# Fitting a minibinder to a Shewanella NIPSNAP domain

A site that mixes aromatic rings with charged side chains poses a double problem: a binder must cover the nonpolar surface without stranding polar groups away from water. The NIPSNAP domain-containing protein from Shewanella offers such a site, built from helices, strands and loops. Every structure and outcome described here is a computational prediction, not a measurement.

Target sequence, possibly one domain of the protein: MNVTCHVKYIINPDMIEEFEHYAQLWIPLVEKFGGQHHGYFLPSEGANDIALALFSFPSLADYETYRNESANDADCLAAFDYAKKHKFILRYERNFMRPILN

Starting binder, 87 residues: GGFSDVGDAAILALFNENRDDIEEKFGDDLDEDEIEELAEELVEELEENIDLSDSDKAFAARQFVNVLDRADDKDDLFDLVEAALMQ

Here is the predicted structure of the unmutated complex.
Amino acid sequence: MNVTCHVKYIINPDMIEEFEHYAQLWIPLVEKFGGQHHGYFLPSEGANDIALALFSFPSLADYETYRNESANDADCLAAFDYAKKHKFILRYERNFMRPILN
Amino acid sequence: GGFSDVGDAAILALFNENRDDIEEKFGDDLDEDEIEELAEELVEELEENIDLSDSDKAFAARQFVNVLDRADDKDDLFDLVEAALMQ
Repeated sequence: MNVTCHVKYIINPDMIEEFEHYAQLWIPLVEKFGGQHHGYFLPSEGANDIALALFSFPSLADYETYRNESANDADCLAAFDYAKKHKFILRYERNFMRPILN
Repeated sequence: GGFSDVGDAAILALFNENRDDIEEKFGDDLDEDEIEELAEELVEELEENIDLSDSDKAFAARQFVNVLDRADDKDDLFDLVEAALMQ
């Protein structure tokens, strides 16, 4: 895995359970399309509204293939509908990073 | 810049390929300039929060077409496309 997608979310702190459900949907969906999910990281102590997601692909080309294939996938569409309905994500930032994992 | 990059061209190509479905959804005949204006509105709404790459634009256009029938109106459609981008 040569690229890691880092997503920082600012979430509605009253809707942590909804974000948790969203995370549970996406872990296996990213893996369905060839990604390695490293997990979601939710508020515990400190700030109450920051969450992180980290997942990796062999290349940016493989990430692009995942995005194109997920666009029509019924399970991904349902997960997109869930996020649209509940609106628990207030802001997001995506960065692609080079992993160093031991 | 304006609709001159690879990502913008991908949006226009998909919108033109699916013009009949888009027209049916909005209840109007849409000429070439109106299709371009719709694509510009989509990009403008989505770029309120992040800068869109060419890949993001291609994904957004695909999602727009894929979820067209699921959305209640234009605002709902844009929200659904944005929800897909947030992943």

The binder engages the target mainly through its third helix, its fourth helix and its C-terminus. Each step mutates the running best, initially the starting binder, and is compared with it.

## Step 1: F59G+R62W

On the binder's third helix, Phe59 lies against target Arg67 and Ala71, while Arg62 grazes Asn68 and Ala71. The variant is far inferior by the score and is discarded. No reliable complex is predicted. Glycine removes a packing ring and tends to destabilize helices, and tryptophan adds bulk, so either could be responsible.

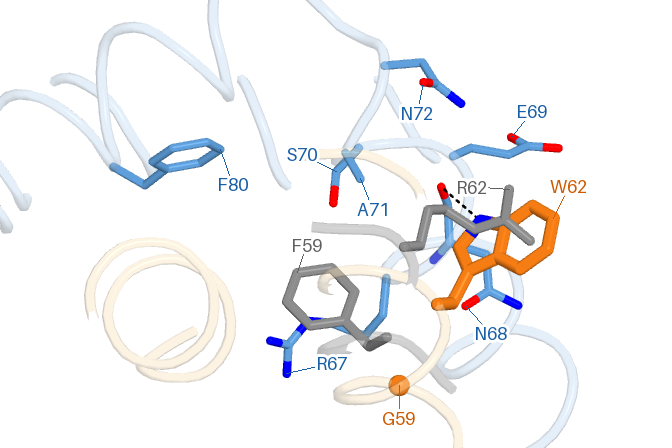
F59G+R62W near target Arg67, Asn68 and Ala71, with old side chains gray, new ones orange and target residues blue. Each close-up shows one of several predicted models, with close polar atoms joined by dashes; the discussion ignores those that don't recur across predictions.

## Step 2: D51E+D79E

Binder Asp51 is a loop residue with no lasting target contact. Asp79, on the fourth helix, rests against target Lys84 and forms a salt bridge with Lys87. Predicted binding is improved, and both mutations enter the running best. Glu79 keeps the same partners and Glu51 still has none, so the contacts do not explain the gain.

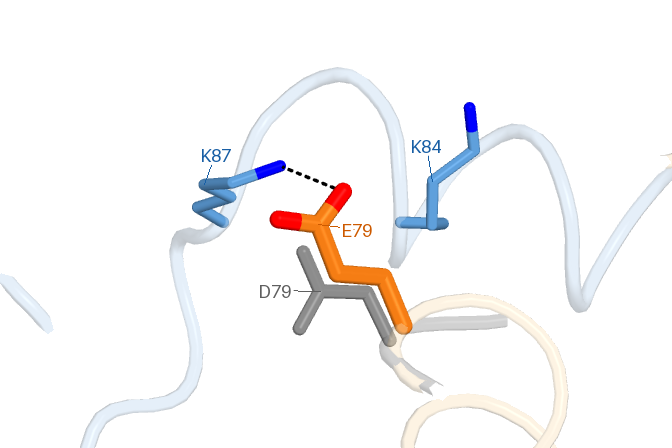
D79E with target Lys84 and Lys87.

## Step 3: L80K+M86L

In the binder's fourth helix, Leu80 leans on target Lys84. Met86 packs against target Ile89 and Tyr92, and its backbone hydrogen-bonds to Tyr9. Predicted affinity is lower, so neither mutation is kept. The binder shifts: Lys80 only brushes target Ala71 and Asn72, and Leu86 meets Phe80 and Tyr92 but loses Ile89 and Tyr9. Repulsion from target Lys84, or a poor fit of branched leucine, may drive the movement.

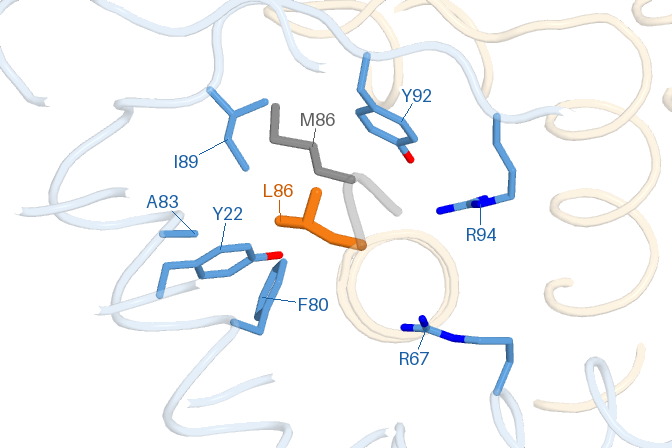
M86L among target Phe80, Ile89 and Tyr92.

## Step 4: D56N+Q87R

Asp56, on the binder's third helix, forms a salt bridge with target Arg94. The terminal Gln87 hydrogen-bonds to target Tyr22, Tyr40 and Tyr66 and touches Trp26. This pair reduces predicted binding and is dropped. Neutral Asn56 loses the bridge. Arg87 contacts target Trp26, Phe80, Tyr66 and, through a backbone hydrogen bond, Arg94, but gives up Tyr22 and Tyr40. Both mutations make the binder more positive, plausibly a disadvantage near Arg94.

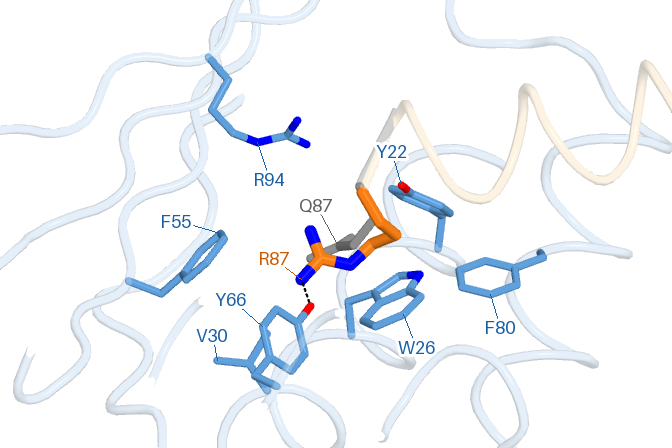
Q87R among target Tyr22, Trp26, Tyr66, Phe80 and Arg94.

## Step 5: A84M+L85Y

Late in the binder's fourth helix, Ala84 touches target Phe80 and makes a backbone hydrogen bond to Arg67. The backbone of Leu85 bonds to target Arg67 and Arg94. The variant is inferior by the score, and the running best stands. Met84 reaches target Ala71 as well as Phe80, and Tyr85 engages Tyr92 and Arg94, but neither retains its bond to Arg67. The added bulk may displace the backbone.

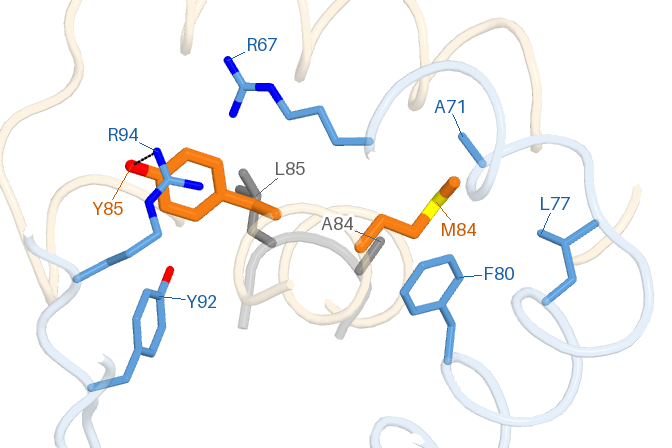
A84M+L85Y near target Arg67, Ala71, Phe80, Tyr92 and Arg94.

## Step 6: A84W+M86W

Binder Ala84 adjoins target Arg67 and Phe80, and Met86 contacts Tyr9, Ile89 and Tyr92. Predicted binding is greatly reduced, and the pair is rejected. The binder has no dependable placement, perhaps because this stretch cannot accommodate one or both rigid indole rings.

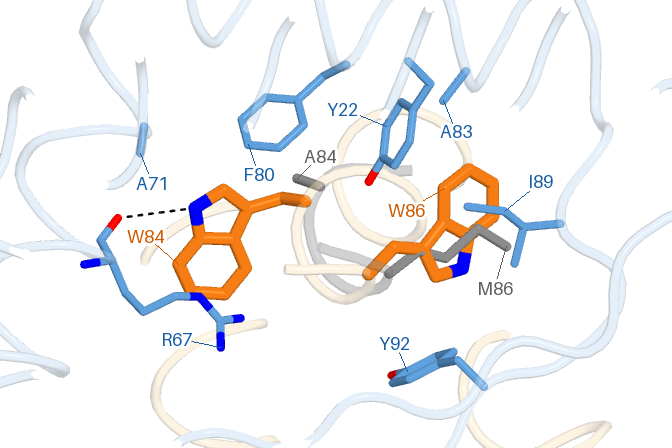
A84W+M86W near target Arg67, Phe80, Ile89 and Tyr92.

## Step 7: R70Y+L80Y

Arg70, on the binder's third helix, pairs with target Asp81, while Leu80 packs against target Lys84. Predicted binding is essentially unchanged, so the running best stays. Tyr70 makes no persistent contact, and Tyr80 lies against target Asp81 and Lys84. Either the salt bridge contributes little or the new packing offsets its loss.

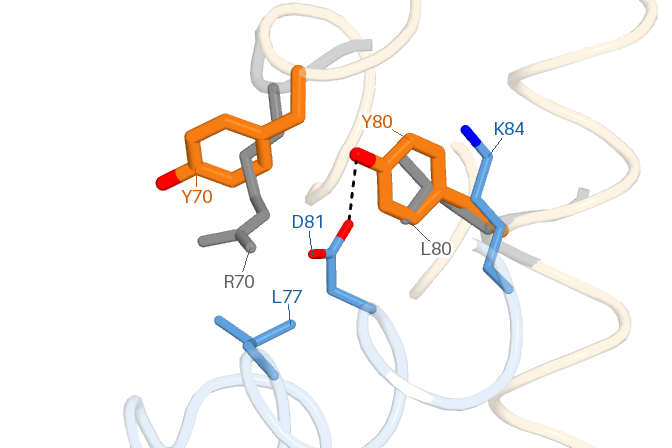
R70Y+L80Y beside target Leu77, Asp81 and Lys84.

## Step 8: L80E+A83Q

Binder Leu80 and Ala83 both touch target Lys84 from the fourth helix, and the alanine also meets Phe80. Predicted affinity falls, and the mutations are set aside. Glu80 gains a salt bridge to target Lys84 but approaches the like-charged Asp81. Gln83 touches target Ala83 and Lys84 but leaves Phe80. Repulsion may cancel the bridge's benefit, or glutamine may suit this spot less well than compact alanine.

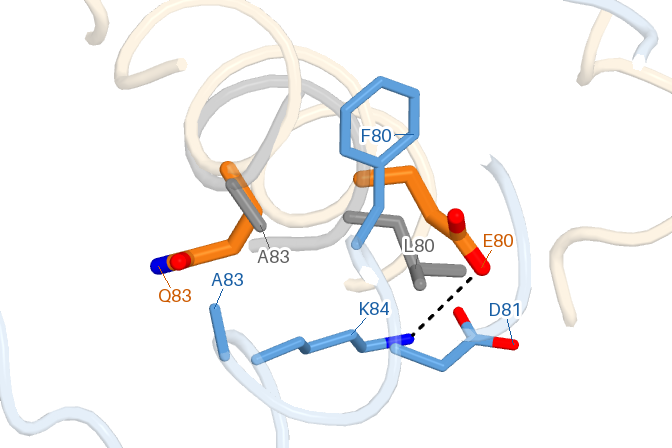
L80E+A83Q with target Phe80, Asp81, Ala83 and Lys84.

## Step 9: N49D+L85F

Binder Asn49, in a loop, touches target Arg91, and the backbone of Leu85 bonds to Arg67 and Arg94. The result is far inferior by the score and is not retained. No trustworthy binding arrangement emerges. Together with step 5, this suggests that aromatic rings fit poorly at binder position 85, although Asp49 cannot be cleared.

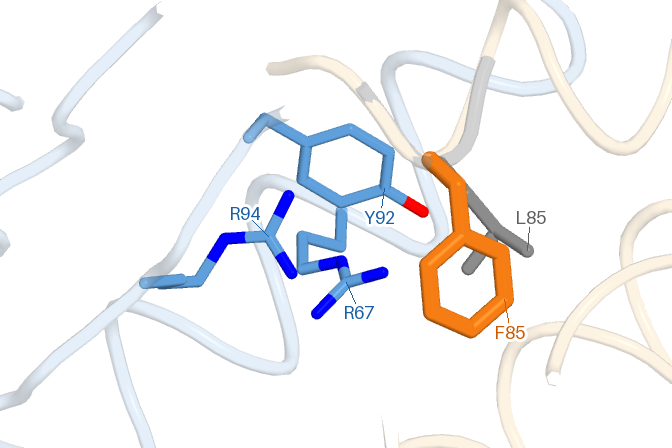
L85F near target Arg67, Tyr92 and Arg94.

## Step 10: R62H+Q63F

On the binder's third helix, Arg62 hydrogen-bonds to target Asn68. Gln63 touches target Ala71 and bonds to its backbone. Predicted affinity is higher, and this variant becomes the running best.

His62 packs against target Asn68 and bonds to its backbone, while Phe63 covers Ala71, Leu77 and Phe80. Binder Leu80 and Gln87 also gain contact with target Phe80, though binder Asn66 loses its bond to Asn72. Burying this nonpolar patch is a likely benefit, but the two mutations share the credit.

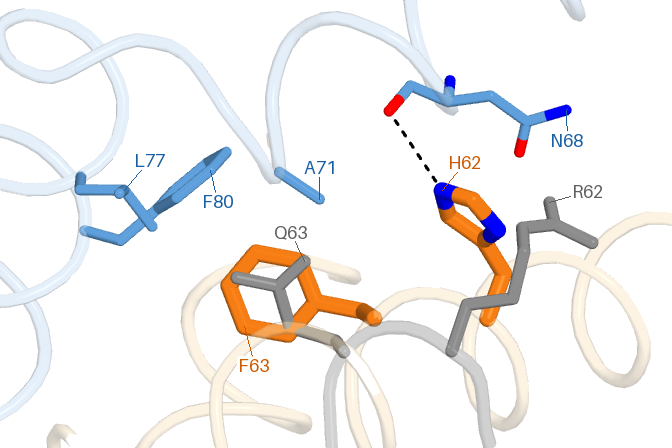
R62H+Q63F with target Asn68, Ala71, Leu77 and Phe80.

## Step 11: M86K+Q87W

Binder Met86 contacts target Tyr9, Ile89 and Tyr92. Gln87 bonds to target Tyr22 and Tyr40 and touches Trp26 and Phe80. Predicted affinity is about the same, and the pair is not adopted.

Lys86 preserves the packing on target Ile89 and Tyr92, probably because it is unbranched like methionine, and bonds to the backbone of Ile89 and Leu90. Trp87 nestles among target aromatics including Tyr9, Tyr22, Trp26 and Tyr40. Its extensive packing may merely repay the loss of glutamine's hydrogen bonds to the tyrosines.

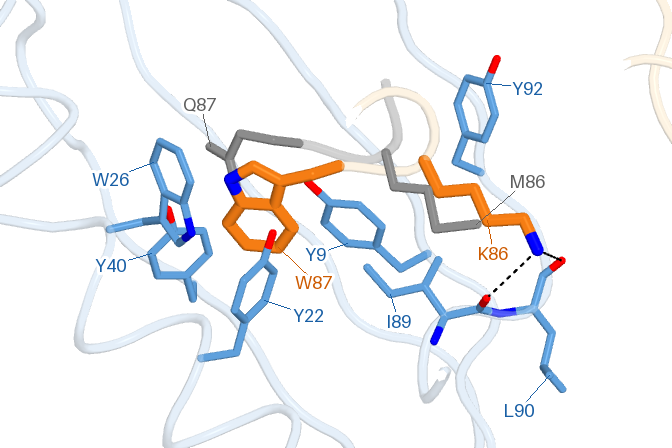
M86K+Q87W among target Tyr9, Tyr22, Trp26, Tyr40, Ile89 and Tyr92.

## Step 12: S55L+E79L

Ser55, on the binder's third helix, skims target Glu64. Glu79 touches target Lys84 and pairs with Lys87. Predicted binding holds level, leaving the running best in place. Leu55 packs against target Tyr63, Glu64 and Phe96, while Leu79 keeps Lys84 but forfeits the salt bridge. Gain and loss may balance, or both may be small.

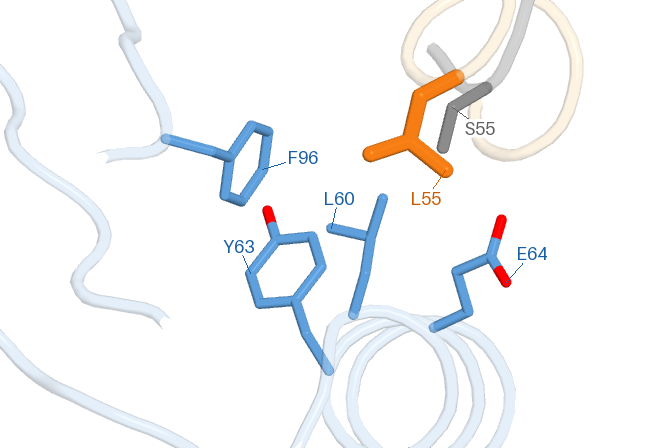
S55L with target Tyr63, Glu64 and Phe96.

## Step 13: H62Q+L85Q

Binder His62 packs and hydrogen-bonds at target Asn68, and Leu85 makes backbone bonds to Arg67 and Arg94. Predicted affinity is much lower, and the variant is abandoned. Gln62 has no stable partner. Gln85 touches target Tyr92 and keeps Arg94 but loses Arg67, as Tyr85 did. Losing the hold on Asn68, Arg67 or both probably loosens the interface.

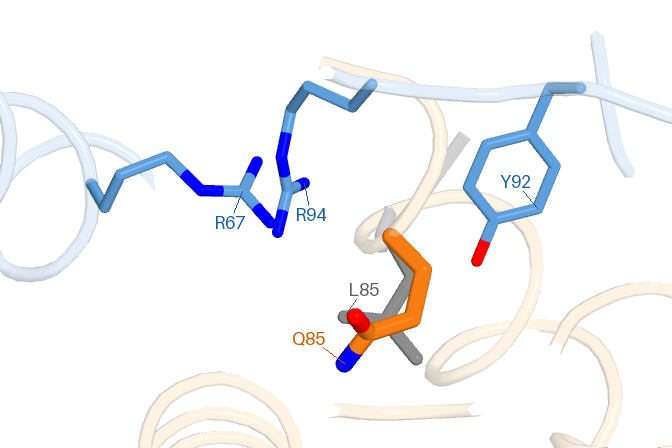
L85Q with target Arg67, Tyr92 and Arg94.

## Step 14: E79D+A84M

Binder Glu79 engages target Lys84 and Lys87, while Ala84 touches Phe80 and makes a backbone bond to Arg67. The variant is superior by the score, and both mutations are carried forward.

Asp79, the original residue, keeps the same partners. Met84 spans target Ala71 and Phe80 and, unlike in step 5, preserves the Arg67 bond. Binder Phe63 trades target Leu77 and Phe80 for Arg67, and binder Phe59 gains Tyr63 and Glu64. Methionine's packing is the likelier benefit, though it is not isolated. The earlier setback may therefore reflect Tyr85 or the different surrounding residues.

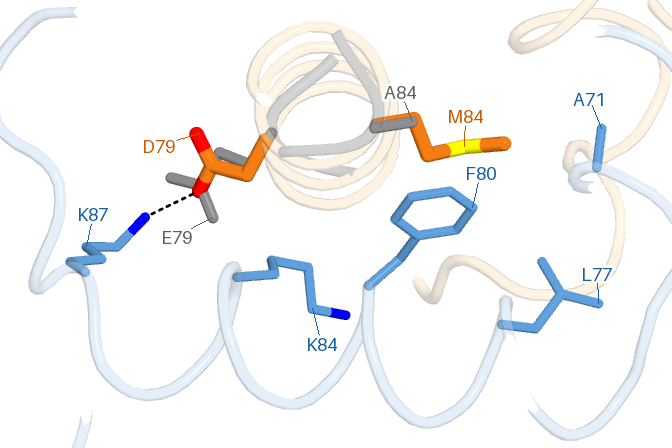
E79D+A84M with target Ala71, Phe80, Lys84 and Lys87.

## Step 15: I35V+M84L

Ile35, in the binder's second helix, has no regular target contact. Met84 packs against target Ala71 and Phe80 and makes a backbone bond to Arg67. Predicted binding drops sharply, so the running best is kept.

Val35 remains out of contact and Leu84 keeps methionine's partners. Elsewhere, binder His62 and Asn66 lose hydrogen bonds to target Asn68 and Asn72, and binder Leu80 leaves Phe80. Leucine's branch may nudge the helices, or valine may alter the binder's own packing.

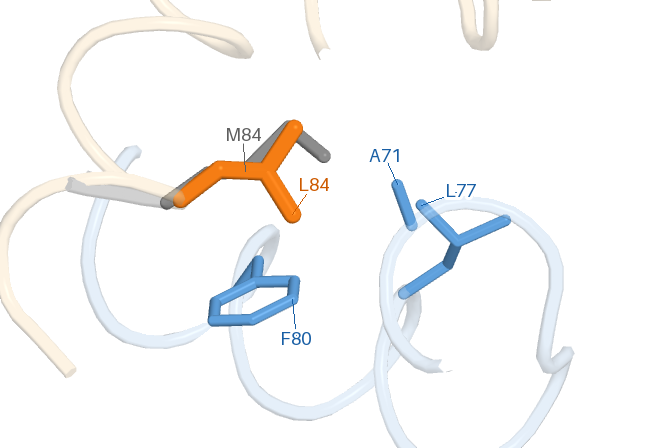
M84L near target Ala71, Leu77 and Phe80.

## Step 16: F63L+L80K

Binder Phe63 rests on target Arg67 and Ala71, and Leu80 on Phe80 and Lys84. Predicted affinity is far lower, and neither mutation survives. The complex cannot be modelled with confidence. Leucine offers less surface than phenylalanine, and Lys80, also present in step 3, would put positive charge beside target Lys84. Either could contribute.

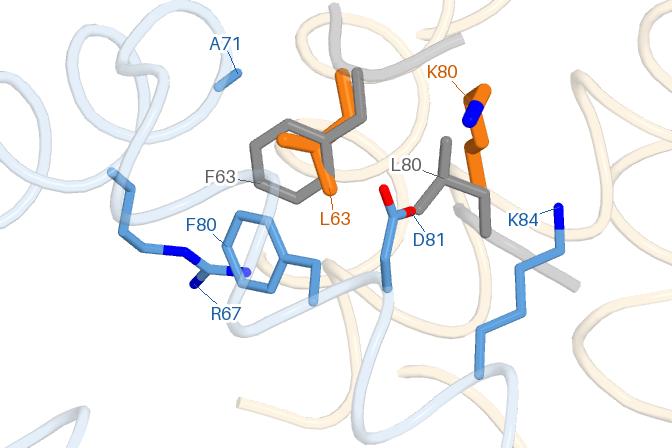
F63L+L80K near target Arg67, Ala71, Phe80 and Lys84.

## The resulting design

The overall best comes from step 14 and differs from the start by D51E+R62H+Q63F+A84M. It is far superior to the starting binder by the score, and its interface is predicted with confidence.

Final sequence: GGFSDVGDAAILALFNENRDDIEEKFGDDLDEDEIEELAEELVEELEENIELSDSDKAFAAHFFVNVLDRADDKDDLFDLVEAMLMQ

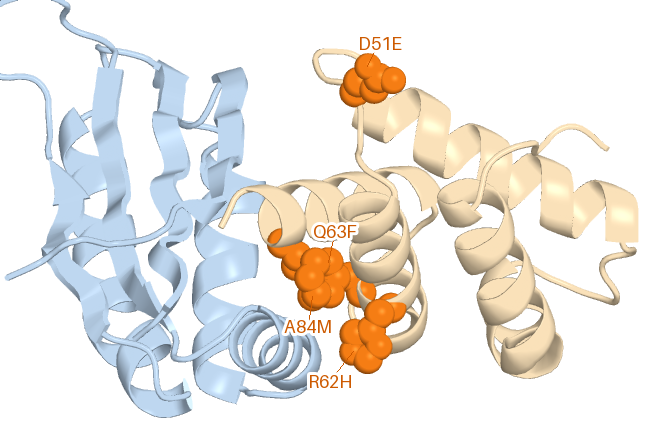
The whole final complex, with the target pale blue, the binder pale orange and side chains that differ from the start as orange spheres.

## What this target wants from a binder

Because mutations were made in pairs, each preference is an inference. The predictions favor nonpolar cover over target Arg67, Ala71 and Phe80, supplied by binder Phe59, Phe63, Leu80 and flexible Met84, with His62 holding target Asn68. Binder position 80 seems to need an uncharged side chain between target Asp81 and Lys84, and a small alanine suits position 83.

At the C-terminus, they favor binder Leu85, whose backbone bonds to target Arg67 and Arg94, and an unbranched side chain at 86 against Ile89 and Tyr92. Position 87 accepts glutamine or tryptophan among the target's aromatic rings. Binder Asp56 appears worth keeping opposite target Arg94, whereas the salt bridges from positions 70 and 79 can be traded for packing elsewhere without predicted gain.

The predictions argue against glycine at binder position 59, tryptophan or glutamine at 62, leucine at 63, either charge at 80, leucine or tryptophan at 84 and 86, aromatics or glutamine at 85, and arginine at 87. Above all, they favor added packing that leaves the surrounding backbone hydrogen bonds intact.